# Designing a minibinder against a Halobacillus sporulation control protein

The target was a sporulation control protein from Halobacillus, possibly a single domain of it. Its binding site lay mostly on β-strands, which offer exposed backbone groups alongside a mixture of charged and nonpolar side chains.

Target sequence: MVNYLRLGRPKIDLILDSQKSSEIEGVFSLYGGWTEHRIQRLECDLVKVSNGKKAKFVAPVVTRLMAQIIKPKEYMEVPFYYQVPPDLPPLEQGEVYQLQTRLIIDKDMKCTDTDELTKMHQLS

The starting binder was a helical protein of 84 residues.

Starting sequence: NYSEEEFNEFMSKAMNDIRGRLGPDAFDDFDYDEERENYEQFMRRAGSASERNQREYLRRFMERLFPDRLSDDQMDRILDAVFQ

Folding the sequences together gives this model.
Amino acid sequence: MVNYLRLGRPKIDLILDSQKSSEIEGVFSLYGGWTEHRIQRLECDLVKVSNGKKAKFVAPVVTRLMAQIIKPKEYMEVPFYYQVPPDLPPLEQGEVYQLQTRLIIDKDMKCTDTDELTKMHQLS
Amino acid sequence: NYSEEEFNEFMSKAMNDIRGRLGPDAFDDFDYDEERENYEQFMRRAGSASERNQREYLRRFMERLFPDRLSDDQMDRILDAVFQ
């Protein structure tokens, strides 16, 4: 059953164009829902995840305070660049890096996206 | 003068550094509706300003958002990293 409480909300999707060992490029695609909303900010975190464990915050990747209203069905893009820190600890077996994206809208509405980073196994 | 887009990038770098220093939830109490006019005014003034003025505007913005949570040395390090 699709969660009807989430129909008509704005959406965000991080689309990665390339992943190199030292940098990641792409774009955030933002989609308006059925009603107008005010975007407060866009945040993206680098986290480390292993099976059965809570994601561990590693580093902030994007923090953008936005002064924009997103209209119904509006489409917007925000460029994404991340220079990977050279001093990230290596992954242990079963661990993976993820980018966790949050679009903060109004008081209590968040739109989220998660991307796994397969090429970051060889960071540094 | 830097363009508005260039200053937006500087702002994003500074805010990112703040979340690294204060934690991932540092902006959870940020209320854009209360800060909208001030934020938009800072962006307009900074987008047409010299680098020295942009540093000063960004410093005041950080002090406003995080009173007594960032030392002068921490703010200097953030500003140096952003405008290097």

All structures and binding outcomes described here came from computation, and none was measured. Each variant was made from the best design so far, called the baseline, and compared with it. Replacements always refer to the binder.

## R19Y

R19Y, in helix 1, was predicted to diminish binding greatly. The binder's arginine had formed a salt bridge with target D45, packed against E43, P60 and T63, and hydrogen-bonded to T63 and the backbone of C44 and V62. The tyrosine variant could not be placed reliably on the target. A neutral, rigid ring probably could not reproduce the network of a flexible, positive side chain.

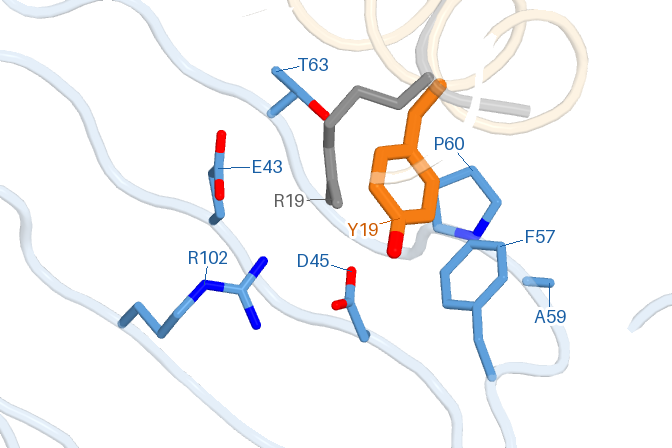
R19Y laid onto the baseline pose near target E43, D45, P60 and T63, with the old side chain gray, the new one orange and target residues blue. The close-ups each come from a single predicted structure, whose polar contacts are dashed; the text goes by what most predictions agree on, which may be fewer bonds.

## F30Q

Predicted binding was much weaker with F30Q. The phenylalanine, in the loop after helix 1, had rested against target L65, whereas the variant had no dependable bound arrangement. A polar amide is a poor partner for leucine, so the loss of nonpolar packing was a likely cause.

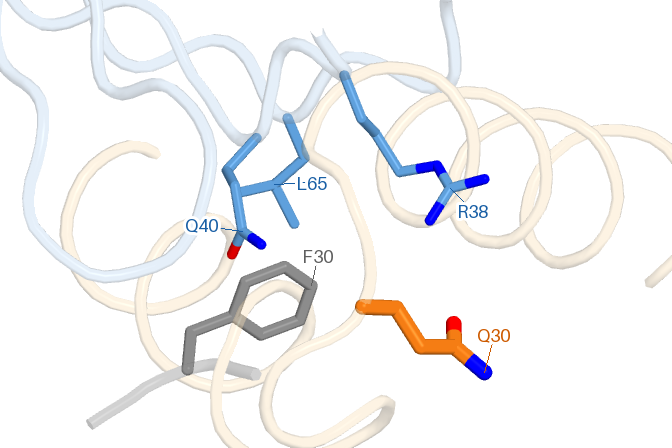
F30Q laid onto the baseline pose, with target R38, Q40 and L65.

## R19I/R36Q

Together, R19I and R36Q were predicted to diminish binding sharply, and no convincing complex emerged. In helix 2, glutamine removed a positive charge that had sat near target R38, which might have been helpful. Isoleucine, however, could supply neither the salt bridge nor the side-chain hydrogen bonds of binder R19. That seemed the likelier cause, although the pair did not separate the effects.

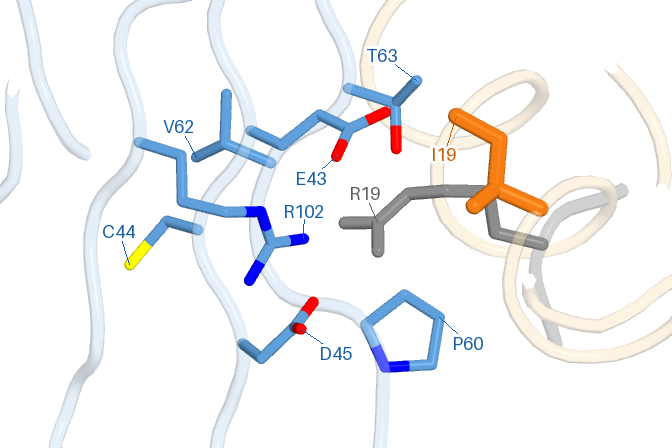
R19I laid onto the baseline pose, with target E43, C44, D45, V62 and T63.

## N16Y

N16Y, in helix 1, was predicted to boost binding. Asparagine had packed and hydrogen-bonded along target P60 through T63. Tyrosine kept only the hydrogen bond to the P60 backbone and lay against P60, V61 and T63. Elsewhere, binder E4 reached target A67, and binder F7 and N8 reached target L65, while binder M15 and R19 lost some contacts. The broad ring and the added packing along the helix may have outweighed the lost hydrogen bonds. This variant became the baseline.

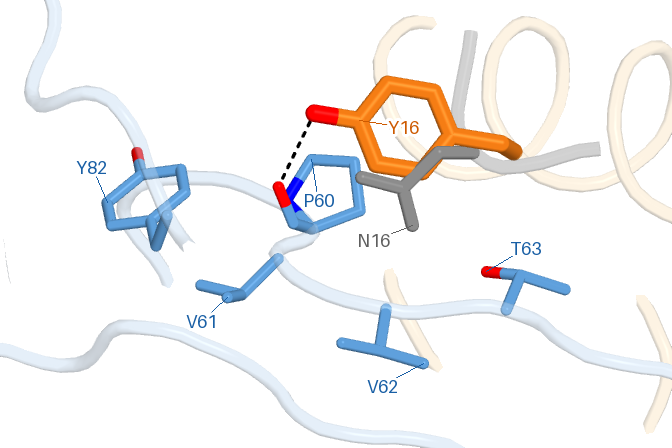
N16Y beside target P60, V61, V62 and T63.

## N8L/Y16H

Predicted binding was stronger with N8L/Y16H, both in helix 1. Binder N8 had touched only target L65; leucine spread across L65, M66 and A67, a nonpolar stretch suited to it. Histidine gave up tyrosine's bond to the target P60 backbone but packed along P60 through T63 and hydrogen-bonded to both the side chain and backbone of T63. Binder R19 regained contacts with target P60 and V62, while binder E4 left target A67. Either replacement could have supplied the benefit, and both were carried forward.

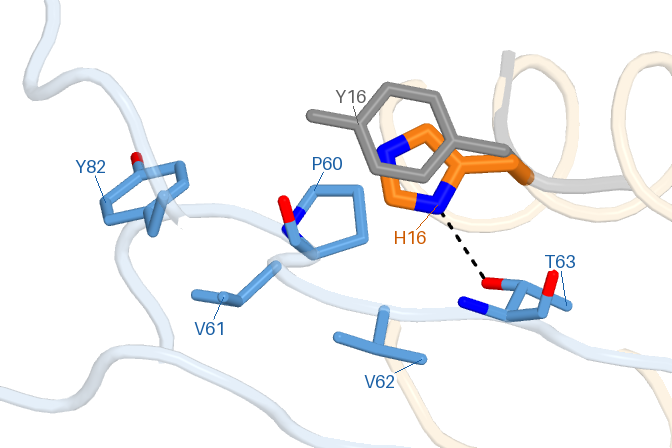
Y16H beside target P60, V61, V62 and T63.

## H16P

H16P was predicted to diminish binding severely. Histidine's packing and hydrogen bonds gave way to glancing contact with target P60 and T63. Binder S12 and R19 also lost hydrogen bonds to the target backbone, despite some new packing on target T63. Proline cannot donate a hydrogen bond and tends to distort helices, so it may have disturbed neighbouring contacts as well as its own.

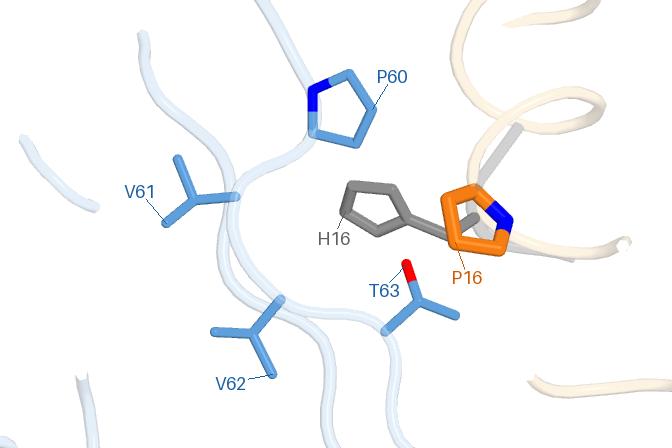
H16P with target P60 through T63.

## P24A

With P24A, in the loop after helix 1, predicted binding was essentially unchanged. Like proline, alanine packed against target F57 and hydrogen-bonded through its backbone to target R102. These contacts apparently did not require the proline ring. The baseline kept P24.

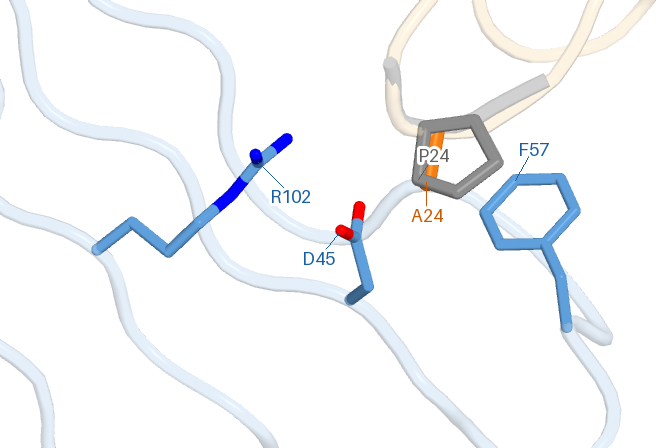
P24A near target D45, F57 and R102.

## M15F

M15F, in helix 1, made little difference to predicted binding. Methionine had only grazed target R41, T63 and L65, whereas phenylalanine packed against R41 and L65. However, binder F7 and M11 lost contact with target L65, and binder H16 lost its bond to the target T63 backbone. Gains and losses may have cancelled, and methionine was retained.

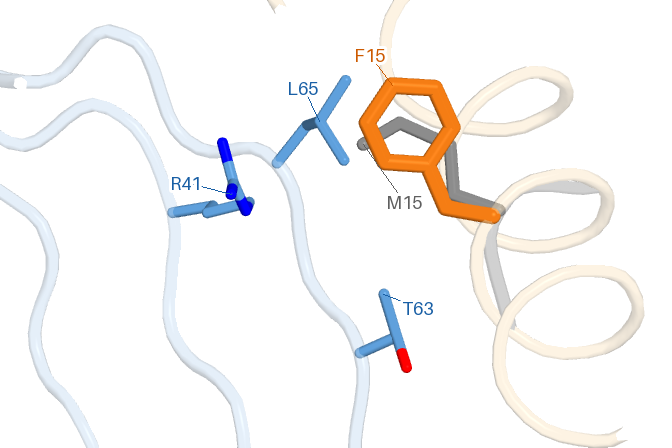
M15F with target R41, T63 and L65.

## P24Q

Predicted binding was far weaker with P24Q. Glutamine preserved proline's contacts with target F57 and R102, added packing against D45, and hydrogen-bonded to D45 and Q100. These contacts did not explain the decline, a reminder that added interactions need not improve a design.

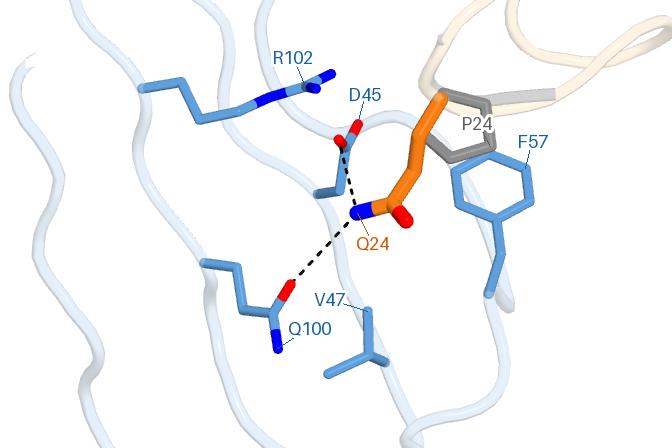
P24Q near target D45, F57, Q100 and R102.

## L65R

L65R, in the binder's helix 3, was predicted to boost binding. Neither the leucine nor the arginine made lasting contact with the target. Elsewhere, binder F7 lost its packing on the target's own L65, and binder D28 lost a salt bridge with target K110. The contacts left the gain unexplained, though an indirect effect on the binder's fold or charge was possible. L65R joined the baseline.

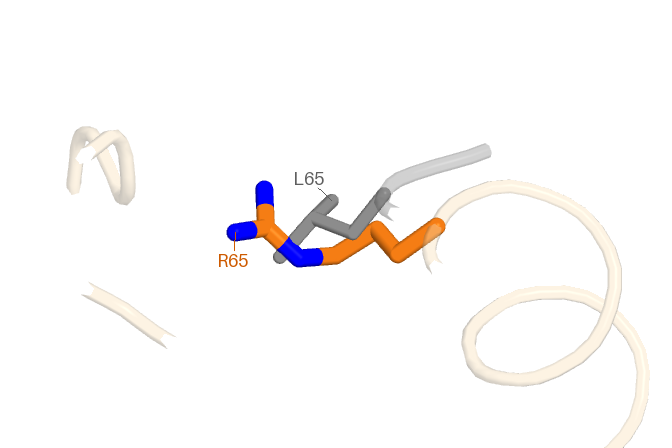
Binder L65R, with no target residue close enough to be drawn.

## G23D/D28F

The loop replacements G23D/D28F were predicted to diminish binding markedly. Glycine had brushed target F57, but aspartate made no persistent contact. At binder position 28, marginal contacts with target R41 and K110 became a backbone hydrogen bond to R41 and packing on K110. Losing glycine's flexibility or moving a negative charge away from these basic residues could have been costly, but neither effect was isolated.

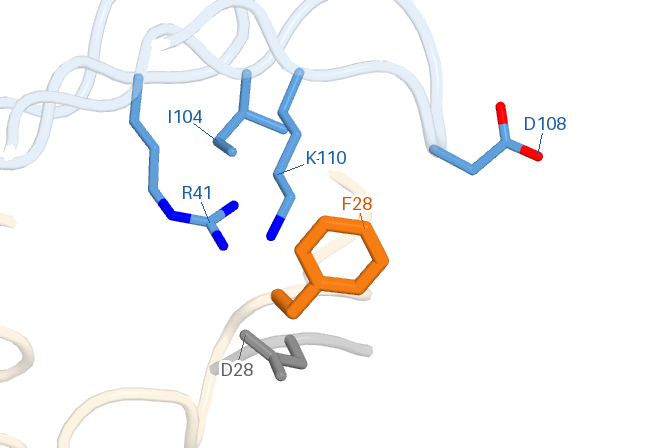
D28F near target R41, I104, D108 and K110.

## P24R

P24R left predicted binding about the same. Arginine kept the packing on target F57 and added a salt bridge with D45, a hydrogen bond to Q100 and a backbone hydrogen bond to R102. Binder D28 also paired with target R102, but the new arginine's proximity to that positive residue may have offset the gains. Since arginine was tolerated, size alone could not account for the earlier glutamine result. Proline stayed.

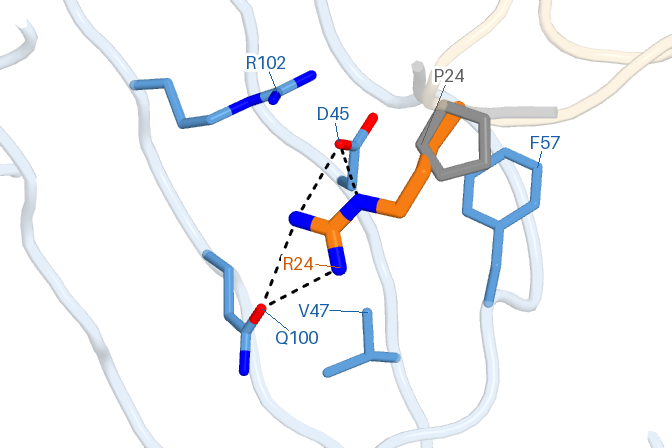
P24R with target D45, F57, Q100 and R102.

## F30M/Y32S

Predicted binding became much weaker with F30M/Y32S. Binder F30 had packed against target L65, and Y32, in helix 2, against target Q40, L65 and A67. Neither new side chain held a contact. Binder L8 also left target M66, and binder D33 lost its salt bridge with target R38. New polar contacts elsewhere apparently did not compensate for removing both rings from around target L65, though each ring's share was unresolved.

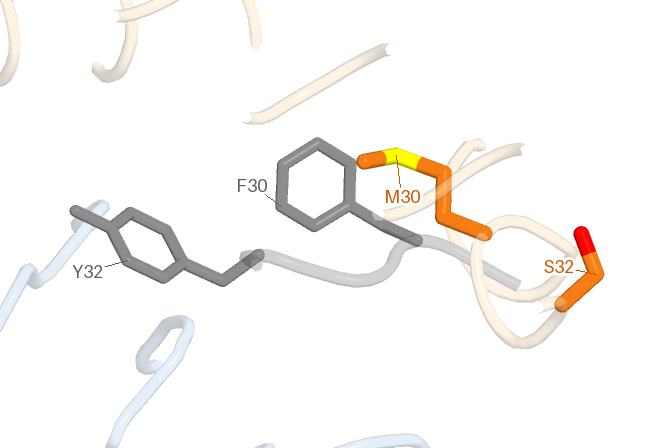
Y32S and F30M, with the old binder laid onto the new pose and no target residue close enough to be drawn.

## D31N

No appreciable change in predicted binding followed D31N. This loop aspartate had only skimmed target Q40, and asparagine made no stable contact, while binder L8 gained packing on target A67. The charge at this peripheral position seemed to matter little, and the replacement was not kept.

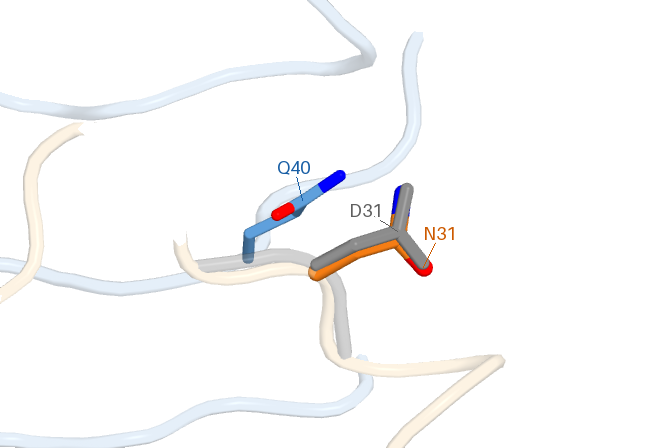
D31N near target Q40.

## R19L/F27L

R19L/F27L was predicted to diminish binding substantially. In this baseline, binder R19 formed salt bridges with target E43 and D45 and hydrogen bonds to T63 and the V62 backbone. Leucine merely packed against target P60 and T63, and binder H16 lost its bond to the T63 backbone. In the loop, binder L27 preserved phenylalanine's backbone hydrogen bond to target R41. The lost arginine network was the more plausible cause, although F27L could have contributed.

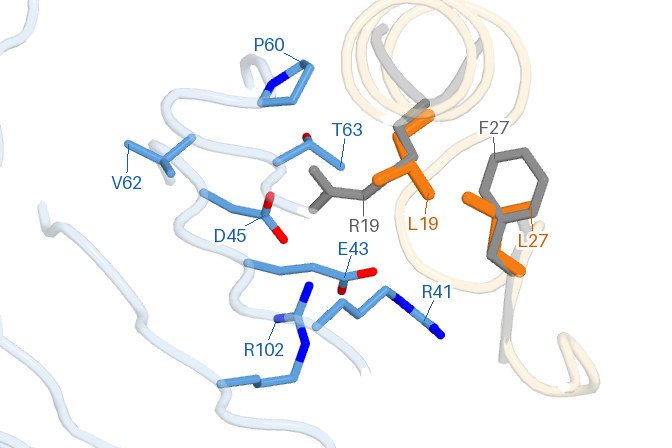
R19L and F27L with target R41, E43, D45, P60, V62 and T63.

## H16M/F30H

Predicted binding was weaker with H16M/F30H. Methionine retained histidine's packing along target P60 through T63 but lost the hydrogen bonds to T63. At binder position 30, the more polar histidine made only light contact with target R41 and L65. Binder L8 left target M66, while binder D28 gained a salt bridge with target R102. Both replacements gave up interactions, so either might have caused the decline.

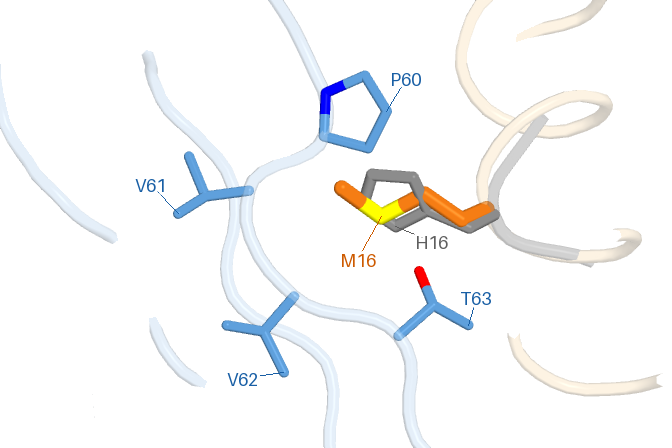
H16M beside target P60, V61, V62 and T63.

## R19E

R19E was predicted to diminish binding drastically. No trustworthy bound structure was obtained. Glutamate reversed the charge that had paired with target E43 and D45, probably turning attraction into repulsion. Any benefit from nearby target R102 appeared insufficient.

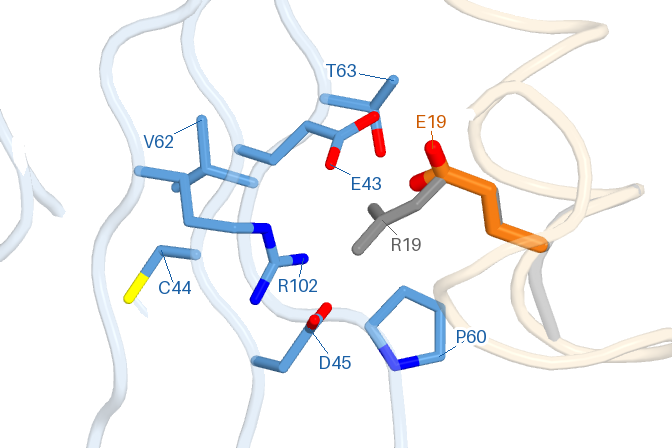
R19E laid onto the baseline pose, with target E43, D45 and R102.

## G20A/R36W

With G20A/R36W, predicted binding held roughly level. In helix 1, alanine's methyl group turned glycine's faint contact with target P60 into packing. In helix 2, neither arginine nor tryptophan engaged the target consistently. The small contact gain brought no evident advantage, and neither replacement was kept.

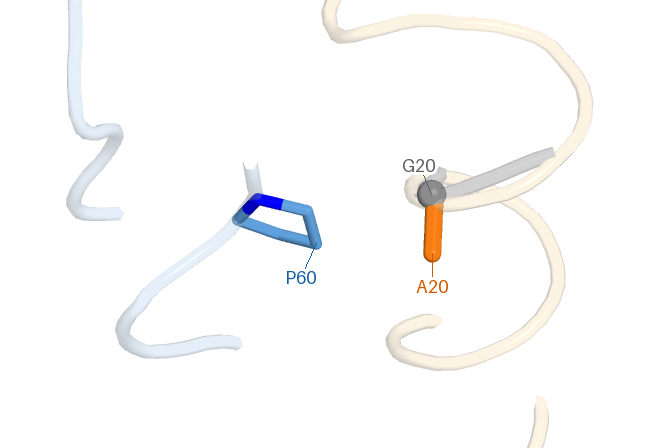
G20A beside target P60.

## The resulting design

The best design carried N8L/N16H/L65R relative to the start, with histidine reached by way of tyrosine. Its predicted binding was much stronger than the starting binder's, and its interface was modelled with confidence.

Final sequence: NYSEEEFLEFMSKAMHDIRGRLGPDAFDDFDYDEERENYEQFMRRAGSASERNQREYLRRFMERRFPDRLSDDQMDRILDAVFQ

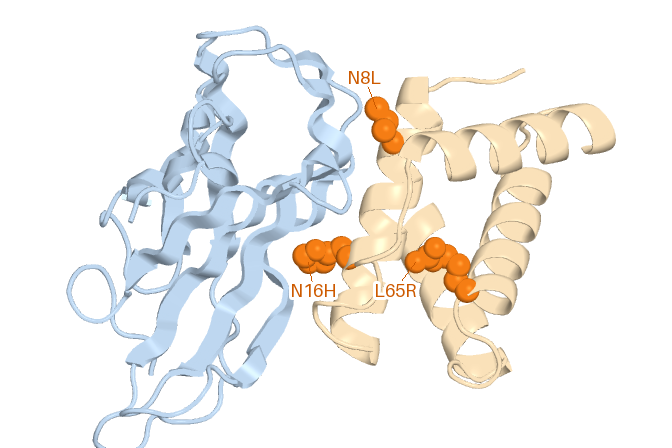
The final complex, with the target pale blue, the binder pale orange and side chains that differ from the start as orange spheres.

## What this target wants from a binder

The predictions favored arginine at binder position 19, pairing with target E43 and D45 and hydrogen-bonding to V62 and T63. Every variant lacking it fared far worse. At binder position 16, they favored a ring lying along target P60 through T63 with a group able to hydrogen-bond: tyrosine improved on asparagine, and histidine with L8 improved further.

Around target L65, the preferred design supplied nonpolar packing from binder L8, M15, F30 and Y32. Binder S12 hydrogen-bonded to the target L65 backbone, the binder F27 backbone bonded to target R41, and binder D33 paired with target R38. Arginine was also favored at binder position 65, away from the interface, for reasons that remained unclear.

The predictions argued against replacing binder R19, placing proline at 16, putting polar side chains at 30, removing the rings at 30 and 32 together, or introducing P24Q or G23D/D28F. Other replacements at 15, 20, 24, 31 and 36 were tolerated without predicted benefit, even when they added contacts.